Client: Which surface of the target does the binder cover?

Consultant: A mostly helical face of a Sorangium protein annotated as a co-chaperone DjlA N-terminal domain-containing protein. The binder is a nanobody, and the site mixes nonpolar and charged side chains, with a loop at one edge.

Client: Here are the sequences, each numbered sequentially along its chain, with no antibody numbering scheme.

Target: MTDETQLSFPHLEISKLEAMVEIMFLAAYADGSVNEAERDELAGHVAAMSVGRIGADVVETLIAIIERSVREEGRRGRFAALRARLPDVRMREAAIELAVRLVAADGVIHESEHALLVEAAEALEVPIAFKGRVAPGSAR

Starting nanobody: QVQLVESGGGLVRTGGSLRLSCAASGSTDDILFMKWYRQAPGLQREWIATISYSGFVDYASSVEGRFTGSRENEETVYLYLNNLEPEDTAVYYCEVLDLRDRRDYWGQGTQVTVSS

Here is the predicted structure of the unmutated complex.
Amino acid sequence: MTDETQLSFPHLEISKLEAMVEIMFLAAYADGSVNEAERDELAGHVAAMSVGRIGADVVETLIAIIERSVREEGRRGRFAALRARLPDVRMREAAIELAVRLVAADGVIHESEHALLVEAAEALEVPIAFKGRVAPGSAR
Amino acid sequence: QVQLVESGGGLVRTGGSLRLSCAASGSTDDILFMKWYRQAPGLQREWIATISYSGFVDYASSVEGRFTGSRENEETVYLYLNNLEPEDTAVYYCEVLDLRDRRDYWGQGTQVTVSS
């Protein structure tokens, strides 16, 4: 995996935590599901980001709730709403970076995931720093 | 350092409806989830619904389709109980986990009684 500077927000506000998890979830949900490995990795990123303050059980609960909301209401307009919930550009950049790490296993992002990351980054007004390959089709 | 007060319970007939409220006070800055539980006499406490900070809701299968949770603001949630059955008779509790001190806080509960 990449040996990057640890993204750390030890005092992350609860409203921002939910928004950041939603961004990562939406990126992974590009093909209509988020598998167990992606859920575990997302929880790992949140634990590292919060310096252990936010446990896996909290993240798993957030993912379940967000997934239910997306299934019932769709994802249209969510990134624009998330931009408003994260006024700090550093948090938006971190969310996109973590989303890239989540979906870019082995330096490869599938076309559907890449399209969502581009949409997310544009709506969140931040760049994508992904230099790997984009594979055709949907993840898994 | 969080106090929770439930209200809205009462006696209703089978098929009736109630709205329960839970209001949090005190140090409410780190409340991500406000959860509803219930406990019938002689039974273990049963999780009913979890309501996130943004108002997303997840439900136990036993109440799905009949109960609706909502969040009015950071400190207040509702649970709408519809199509009530005698099996829904229980004390209903609100619970939060304060992520700052990692302690669970519970309200006193509100009694719901559903008559035949």
């Amino acid at each position: 995996m990449t040996d990057e500077t640890q993204l750390s927000f030890p005092h992350l506000e609860i409203s921002k935590l939910e928004a950041m998890v939603e961004i990562m979830f939406l990126a992974a949900y590009a093909d209509g599901s988020v598998n167990e490995a992606e859920r575990d990795e997302l929880a790992g990123h949140v634990a590292a980001m919060s310096v252990g303050r936010i446990g896996a059980d909290v993240v798993e609960t957030l993912i379940a709730i967000i997934e239910r909301s997306v299934r019932e209401e769709g994802r249209r307009g969510r990134f624009a709403a998330l931009r408003a919930r994260l006024p700090d550009v550093r948090m938006r950049e971190a969310a996109i970076e973590l989303a890239v790490r989540l979906v870019a296993a082995d330096g490869v992002i599938h076309e559907s995931e890449h399209a969502l990351l581009v949409e997310a980054a544009e709506a969140l007004e931040v760049p994508i720093a992904f230099k790997g390959r984009v594979a055709p089709g949907s993840a898994r | 350092q969080v106090q929770l007060v439930e209200s809205g319970g009462g006696l209703v007939r089978t098929g009736g409806s109630l709205r329960l409220s839970c209001a949090a006070s005190g140090s409410t800055d780190d409340i991500l989830f406000m959860k509803w539980y219930r406990q019938a006499p002689g039974l273990q406490r049963e999780w009913i619904a979890t309501i996130s900070y943004s108002g997303f809701v997840d439900y136990a299968s036993s109440v799905e389709g009949r109960f609706t949770g909502s969040r009015e603001n950071e400190e207040t949630v509702y649970l709408y109980l519809n199509n009530l059955e005698p099996e829904d008779t229980a004390v209903y509790y609100c619970e939060v986990l304060d992520l700052r001190d990692r302690r669970d806080y519970w309200g006193q509960g509100t009694q719901v009684t559903v008559s035949s």

How do they meet?

Consultant: The binder's CDR1 lies against the target's Ile14, Val58, Thr61, Leu62 and Ile65. CDR2 covers Glu18 and the helix bearing Ile65 and Arg68, while CDR3 reaches Ile14 and the loop at Gly52. Every structure here, and every gain, loss or tie, is a computed estimate rather than a measurement.

Client: What happens with Y53V in CDR2 and L99R in CDR3?

Consultant: Predicted affinity falls sharply. The binder's Tyr53 rests against the target's Ile14 and Ser15, its backbone hydrogen-bonded to Glu18, and Leu99 also meets Ile14. The variant has no reliable placement, so its contacts are unknown. Shrinking one side chain and charging the other may strip nonpolar cover from Ile14, but their effects cannot be separated. The starting sequence remains the working design.

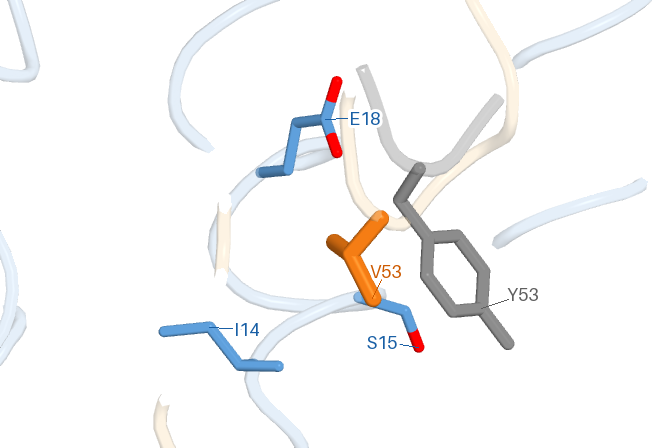
Y53V is shown beside the target's Ile14, Ser15 and Glu18, with the old side chain gray, the new one orange and target residues blue. Here and below, any dashes link polar atoms that lie close in one sampled model; a bond that most other predictions lack is treated as absent in the text.

Client: And S52D with Y53F, both in CDR2?

Consultant: That variant scores below the working design. The binder's Ser52 hydrogen-bonds to the target's Glu18, whereas Asp52 puts a negative charge beside it, though still touching Ile65. Phe53 keeps only the Ser15 contact, and the binder's Ser54 loses its bonds to Glu18. Charge repulsion is a plausible cause, although Phe53 may contribute. Neither change is kept.

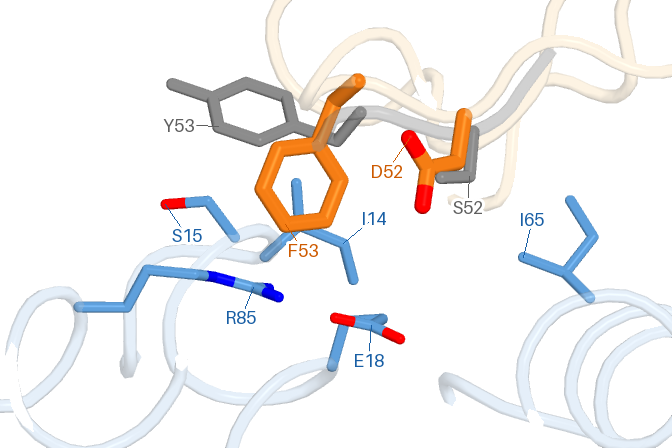
S52D and Y53F are shown with the target's Ile14, Ser15, Glu18, Ile65 and Arg85.

Client: What about Y53H with D58L, also in CDR2?

Consultant: Predicted binding is improved. The binder's Asp58 touches the target's Ile65 and forms a salt bridge with Arg68. Leu58 gives up that bridge and lies against Ala64, Ile65 and Arg68, whose long side chain offers nonpolar surface too. His53 retains Ser15 but loses Ile14 and the backbone bond to Glu18 in this model. Better nonpolar contact at 58 could explain the gain, but neither change can be credited alone. Both enter the working design.

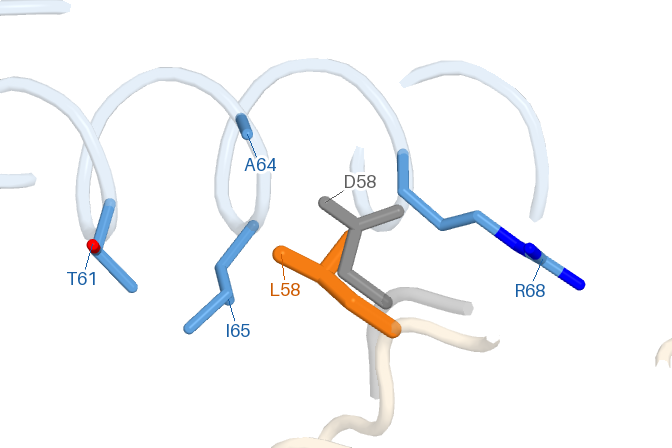
D58L is shown with the target's Thr61, Ala64, Ile65 and Arg68.

Client: How does D29S in CDR1 compare?

Consultant: Predicted binding is essentially unchanged. The binder's Asp29 only grazes the target's Ile14, and serine does the same. A charge at the rim, probably facing water, seems dispensable here. Asp29 stays.

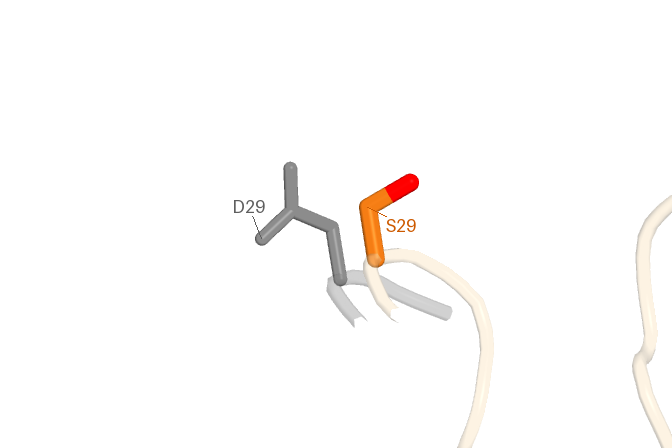
D29S is shown, with no target residue close enough to be drawn.

Client: And R102S in CDR3?

Consultant: It is expected to be a weaker binder. The binder's Arg102 hydrogen-bonds to the backbone of the target's Gly52, while Ser102 makes no lasting contact. Serine can donate a hydrogen bond too, but presumably lacks the reach. Arg102 is retained.

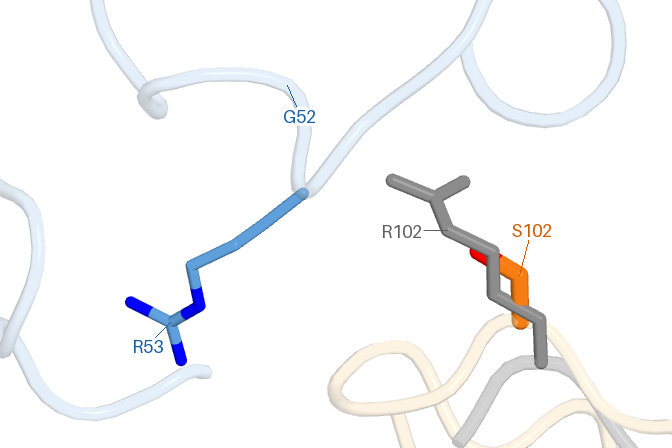
R102S is shown with the target's Gly52 and Arg53.

Client: What does Y59L in CDR2 do?

Consultant: It scores about level with the working design. The binder's Tyr59 just brushes the target's Arg68, and leucine loses that touch. So faint a contact apparently contributes little, and the change is not adopted.

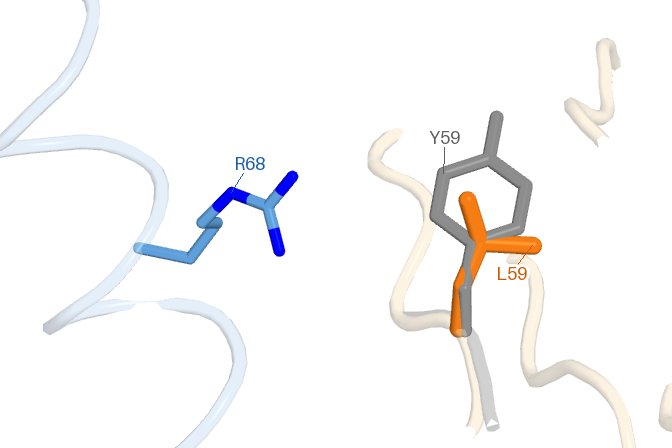
Y59L is shown with the target's Arg68.

Client: And L58T, next door?

Consultant: The calculation disfavors it. Like leucine, the binder's Thr58 contacts the target's Ala64 and Ile65, but it no longer reaches Arg68. Threonine is shorter and more polar, which suggests that this spot rewards a longer nonpolar side chain. Leu58 stays.

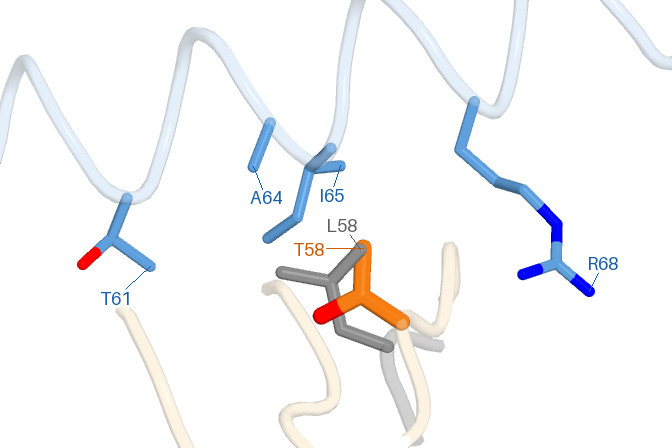
L58T is shown with the target's Thr61, Ala64, Ile65 and Arg68.

Client: How does L99Q in CDR3 fare?

Consultant: Predicted binding is greatly reduced. The binder's Leu99 sits against the target's Ile14, whereas glutamine only skims Arg53, Ile54, Gly55 and Val58. A polar amide probably pays to shed water here without gaining a hydrogen bond in return. That may also bear on the earlier variant carrying Arg99. Leu99 is kept.

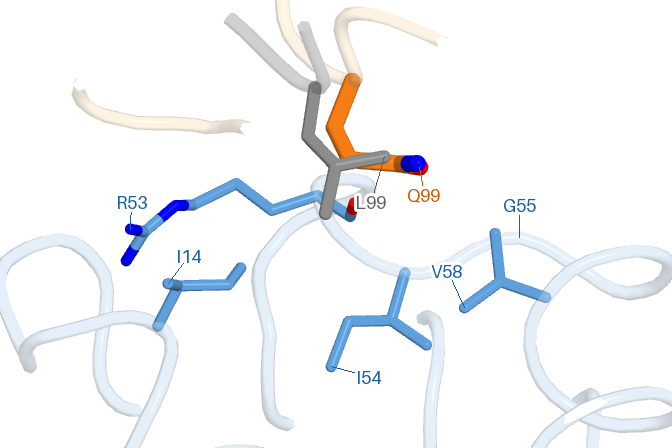
L99Q is shown with the target's Ile14, Arg53, Ile54, Gly55 and Val58.

Client: What about L32M in CDR1?

Consultant: Predicted affinity rises. The binder's Leu32 contacts the target's Ile14, Glu18 and Leu62, and methionine keeps these while extending to Ile54. Its longer, flexible chain may fill this largely nonpolar patch better, even though the binder's Leu99 eases away from Ile14. Met32 joins the working design.

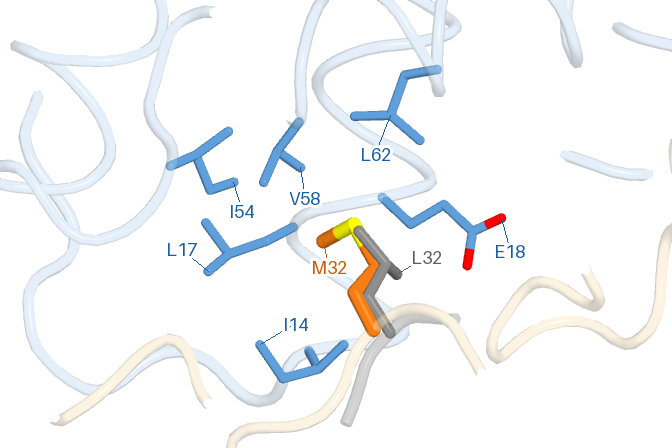
L32M is shown with the target's Ile14, Leu17, Glu18, Ile54, Val58 and Leu62.

Client: And L58H in CDR2 together with L99D in CDR3?

Consultant: That variant scores far below the working design. The binder's Leu58 lies across the target's Ala64, Ile65 and Arg68, and Leu99 now lightly touches Ile14, Arg53, Ile54 and Val58. With both replaced, the prediction settles on no dependable arrangement. Polar groups probably suit neither site, as the threonine and glutamine variants suggest, but the loss cannot be divided between them. Both leucines remain.

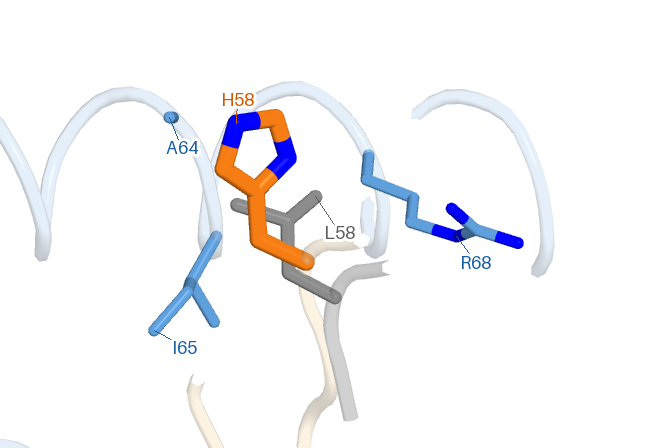
L58H is shown with the target's Ala64, Ile65 and Arg68.

Client: What comes of D101E in CDR3?

Consultant: Predicted affinity holds about steady. Neither aspartate nor glutamate at the binder's position 101 keeps in contact with the target, so a longer side chain of the same charge has little to alter. Asp101 stays.

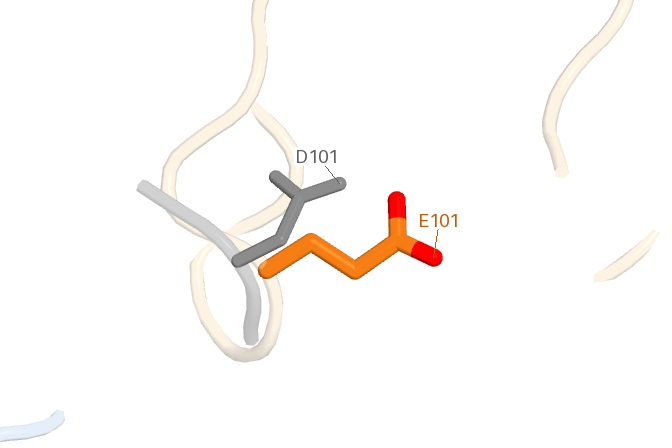
D101E is shown, with no target residue near enough to appear.

Client: And L97N in the same loop?

Consultant: The calculation shows no real preference. The binder's Leu97 has only glancing contact with the target's Asp57 and Val58, and asparagine has none that persists. Unlike position 99, this one tolerates an amide, perhaps because it is more peripheral. The working design keeps Leu97.

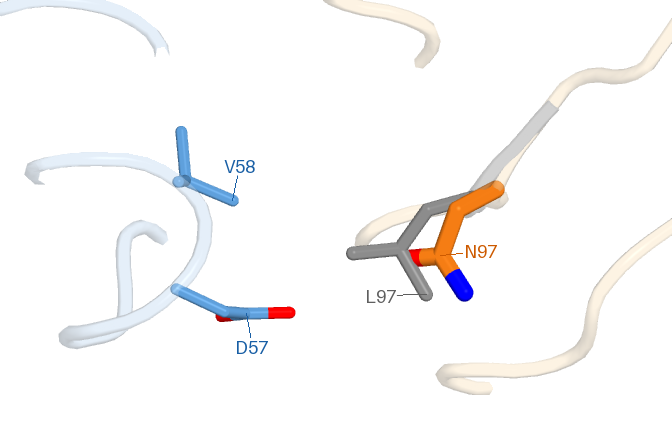
L97N is shown with the target's Asp57 and Val58.

Client: What about K35E in CDR1?

Consultant: Predicted binding is reduced. The binder's Lys35 only brushes the target's Thr61, and glutamate loses that contact. Elsewhere, the binder's Phe56 shifts from Arg68 toward Glu73 and Arg78. These contacts do not clearly explain the drop, though reversing a charge near an acidic target, or disturbing the nanobody's own loops, might. Lys35 is retained.

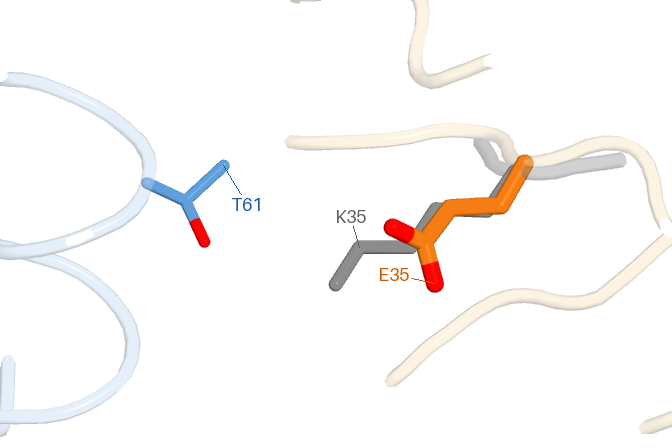
K35E is shown with the target's Thr61.

Client: How about S54I in CDR2?

Consultant: This is disfavored by the calculation. The binder's Ser54 hydrogen-bonds to the target's Glu18 through both side chain and backbone, and touches Arg85. Isoleucine still contacts Glu18 and Arg85, but the hydrogen bonds vanish. Crowding a carboxylate with a nonpolar group while removing its partners is probably costly. Ser54 stays.

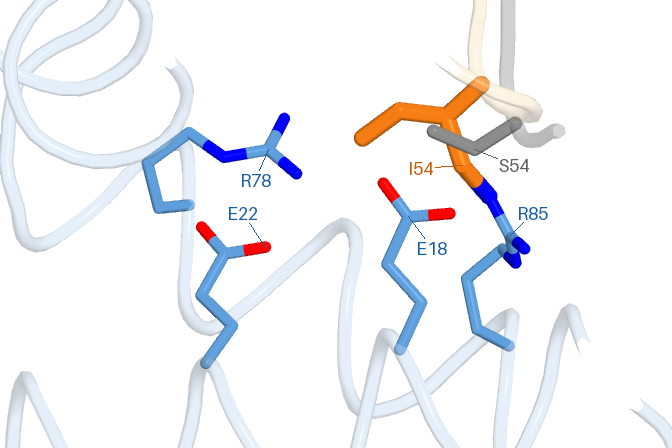
S54I is shown with the target's Glu18, Glu22, Arg78 and Arg85.

Client: And F56L in CDR2?

Consultant: The variant is expected to be a stronger binder. The binder's Phe56 contacts the target's Ile65, Arg68 and Ser69, and leucine keeps Ile65 and Ser69 while trading Arg68 for Arg78. Nearby in the binder, the Val57 backbone gains a hydrogen bond to Arg68, Tyr59 settles against that arginine, and Thr50 meets Ile65, although Met32 loses Ile54. The smaller side chain may let CDR2 sit closer to the helix. Leu56 is carried forward.

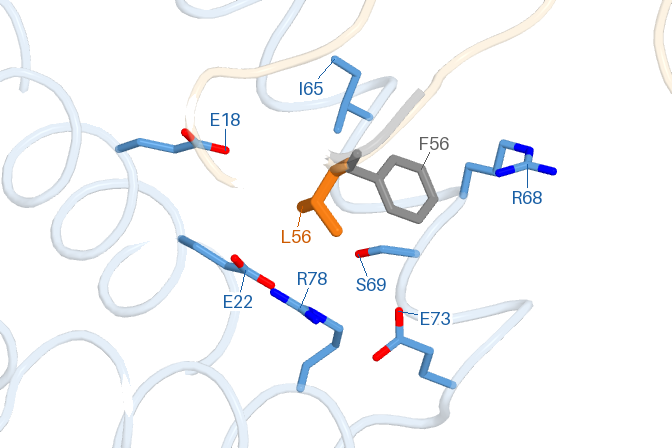
F56L is shown with the target's Glu18, Glu22, Ile65, Arg68, Ser69, Glu73 and Arg78.

Client: Which design comes out best overall?

Consultant: The one combining L32M, Y53H, F56L and D58L. Its predicted binding is greatly improved over the start, and its interface is modelled with confidence.

Final nanobody: QVQLVESGGGLVRTGGSLRLSCAASGSTDDIMFMKWYRQAPGLQREWIATISHSGLVLYASSVEGRFTGSRENEETVYLYLNNLEPEDTAVYYCEVLDLRDRRDYWGQGTQVTVSS

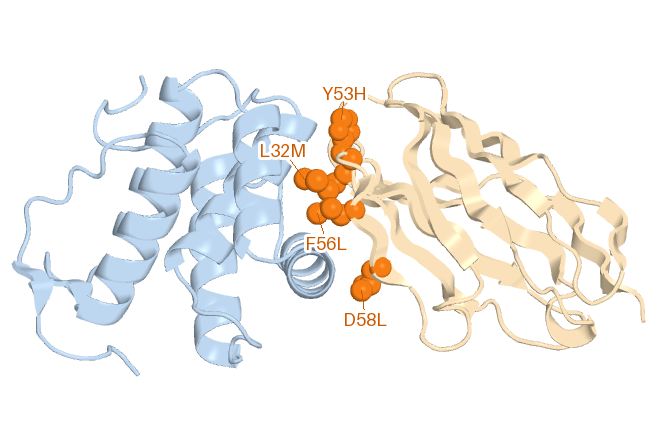
The whole final complex is shown with the target pale blue, the binder pale orange and the side chains that differ from the start as orange spheres.

Client: So what does this target want from a binder?

Consultant: The predictions favor nonpolar cover over the target's Ile14, Leu62 and Ile65. In the binder, that means methionine at 32 and leucines at 56 and 58, alongside Phe33, which is never varied. They also favor leucine at 99, despite its light contacts in the later models.

Around that cover, they favor well-placed hydrogen-bond donors. The target's Glu18 is held by the binder's Ser52 and Ser54 and, in the final model, the backbone of His53, while Arg102 reaches the target's Gly52. The target's Arg68 accepts nonpolar contact from Leu58 while bonding to the binder's Val57 backbone and framework Glu64.

The calculations argue against polar or charged replacements for the leucines at 58 and 99, a bulky nonpolar residue at 54, a short one at 102, glutamate at 35 and probably an acid at 52, beside the target's Glu18. Binder positions 29, 59, 97 and 101 tolerate the changes tried, with no predicted gain.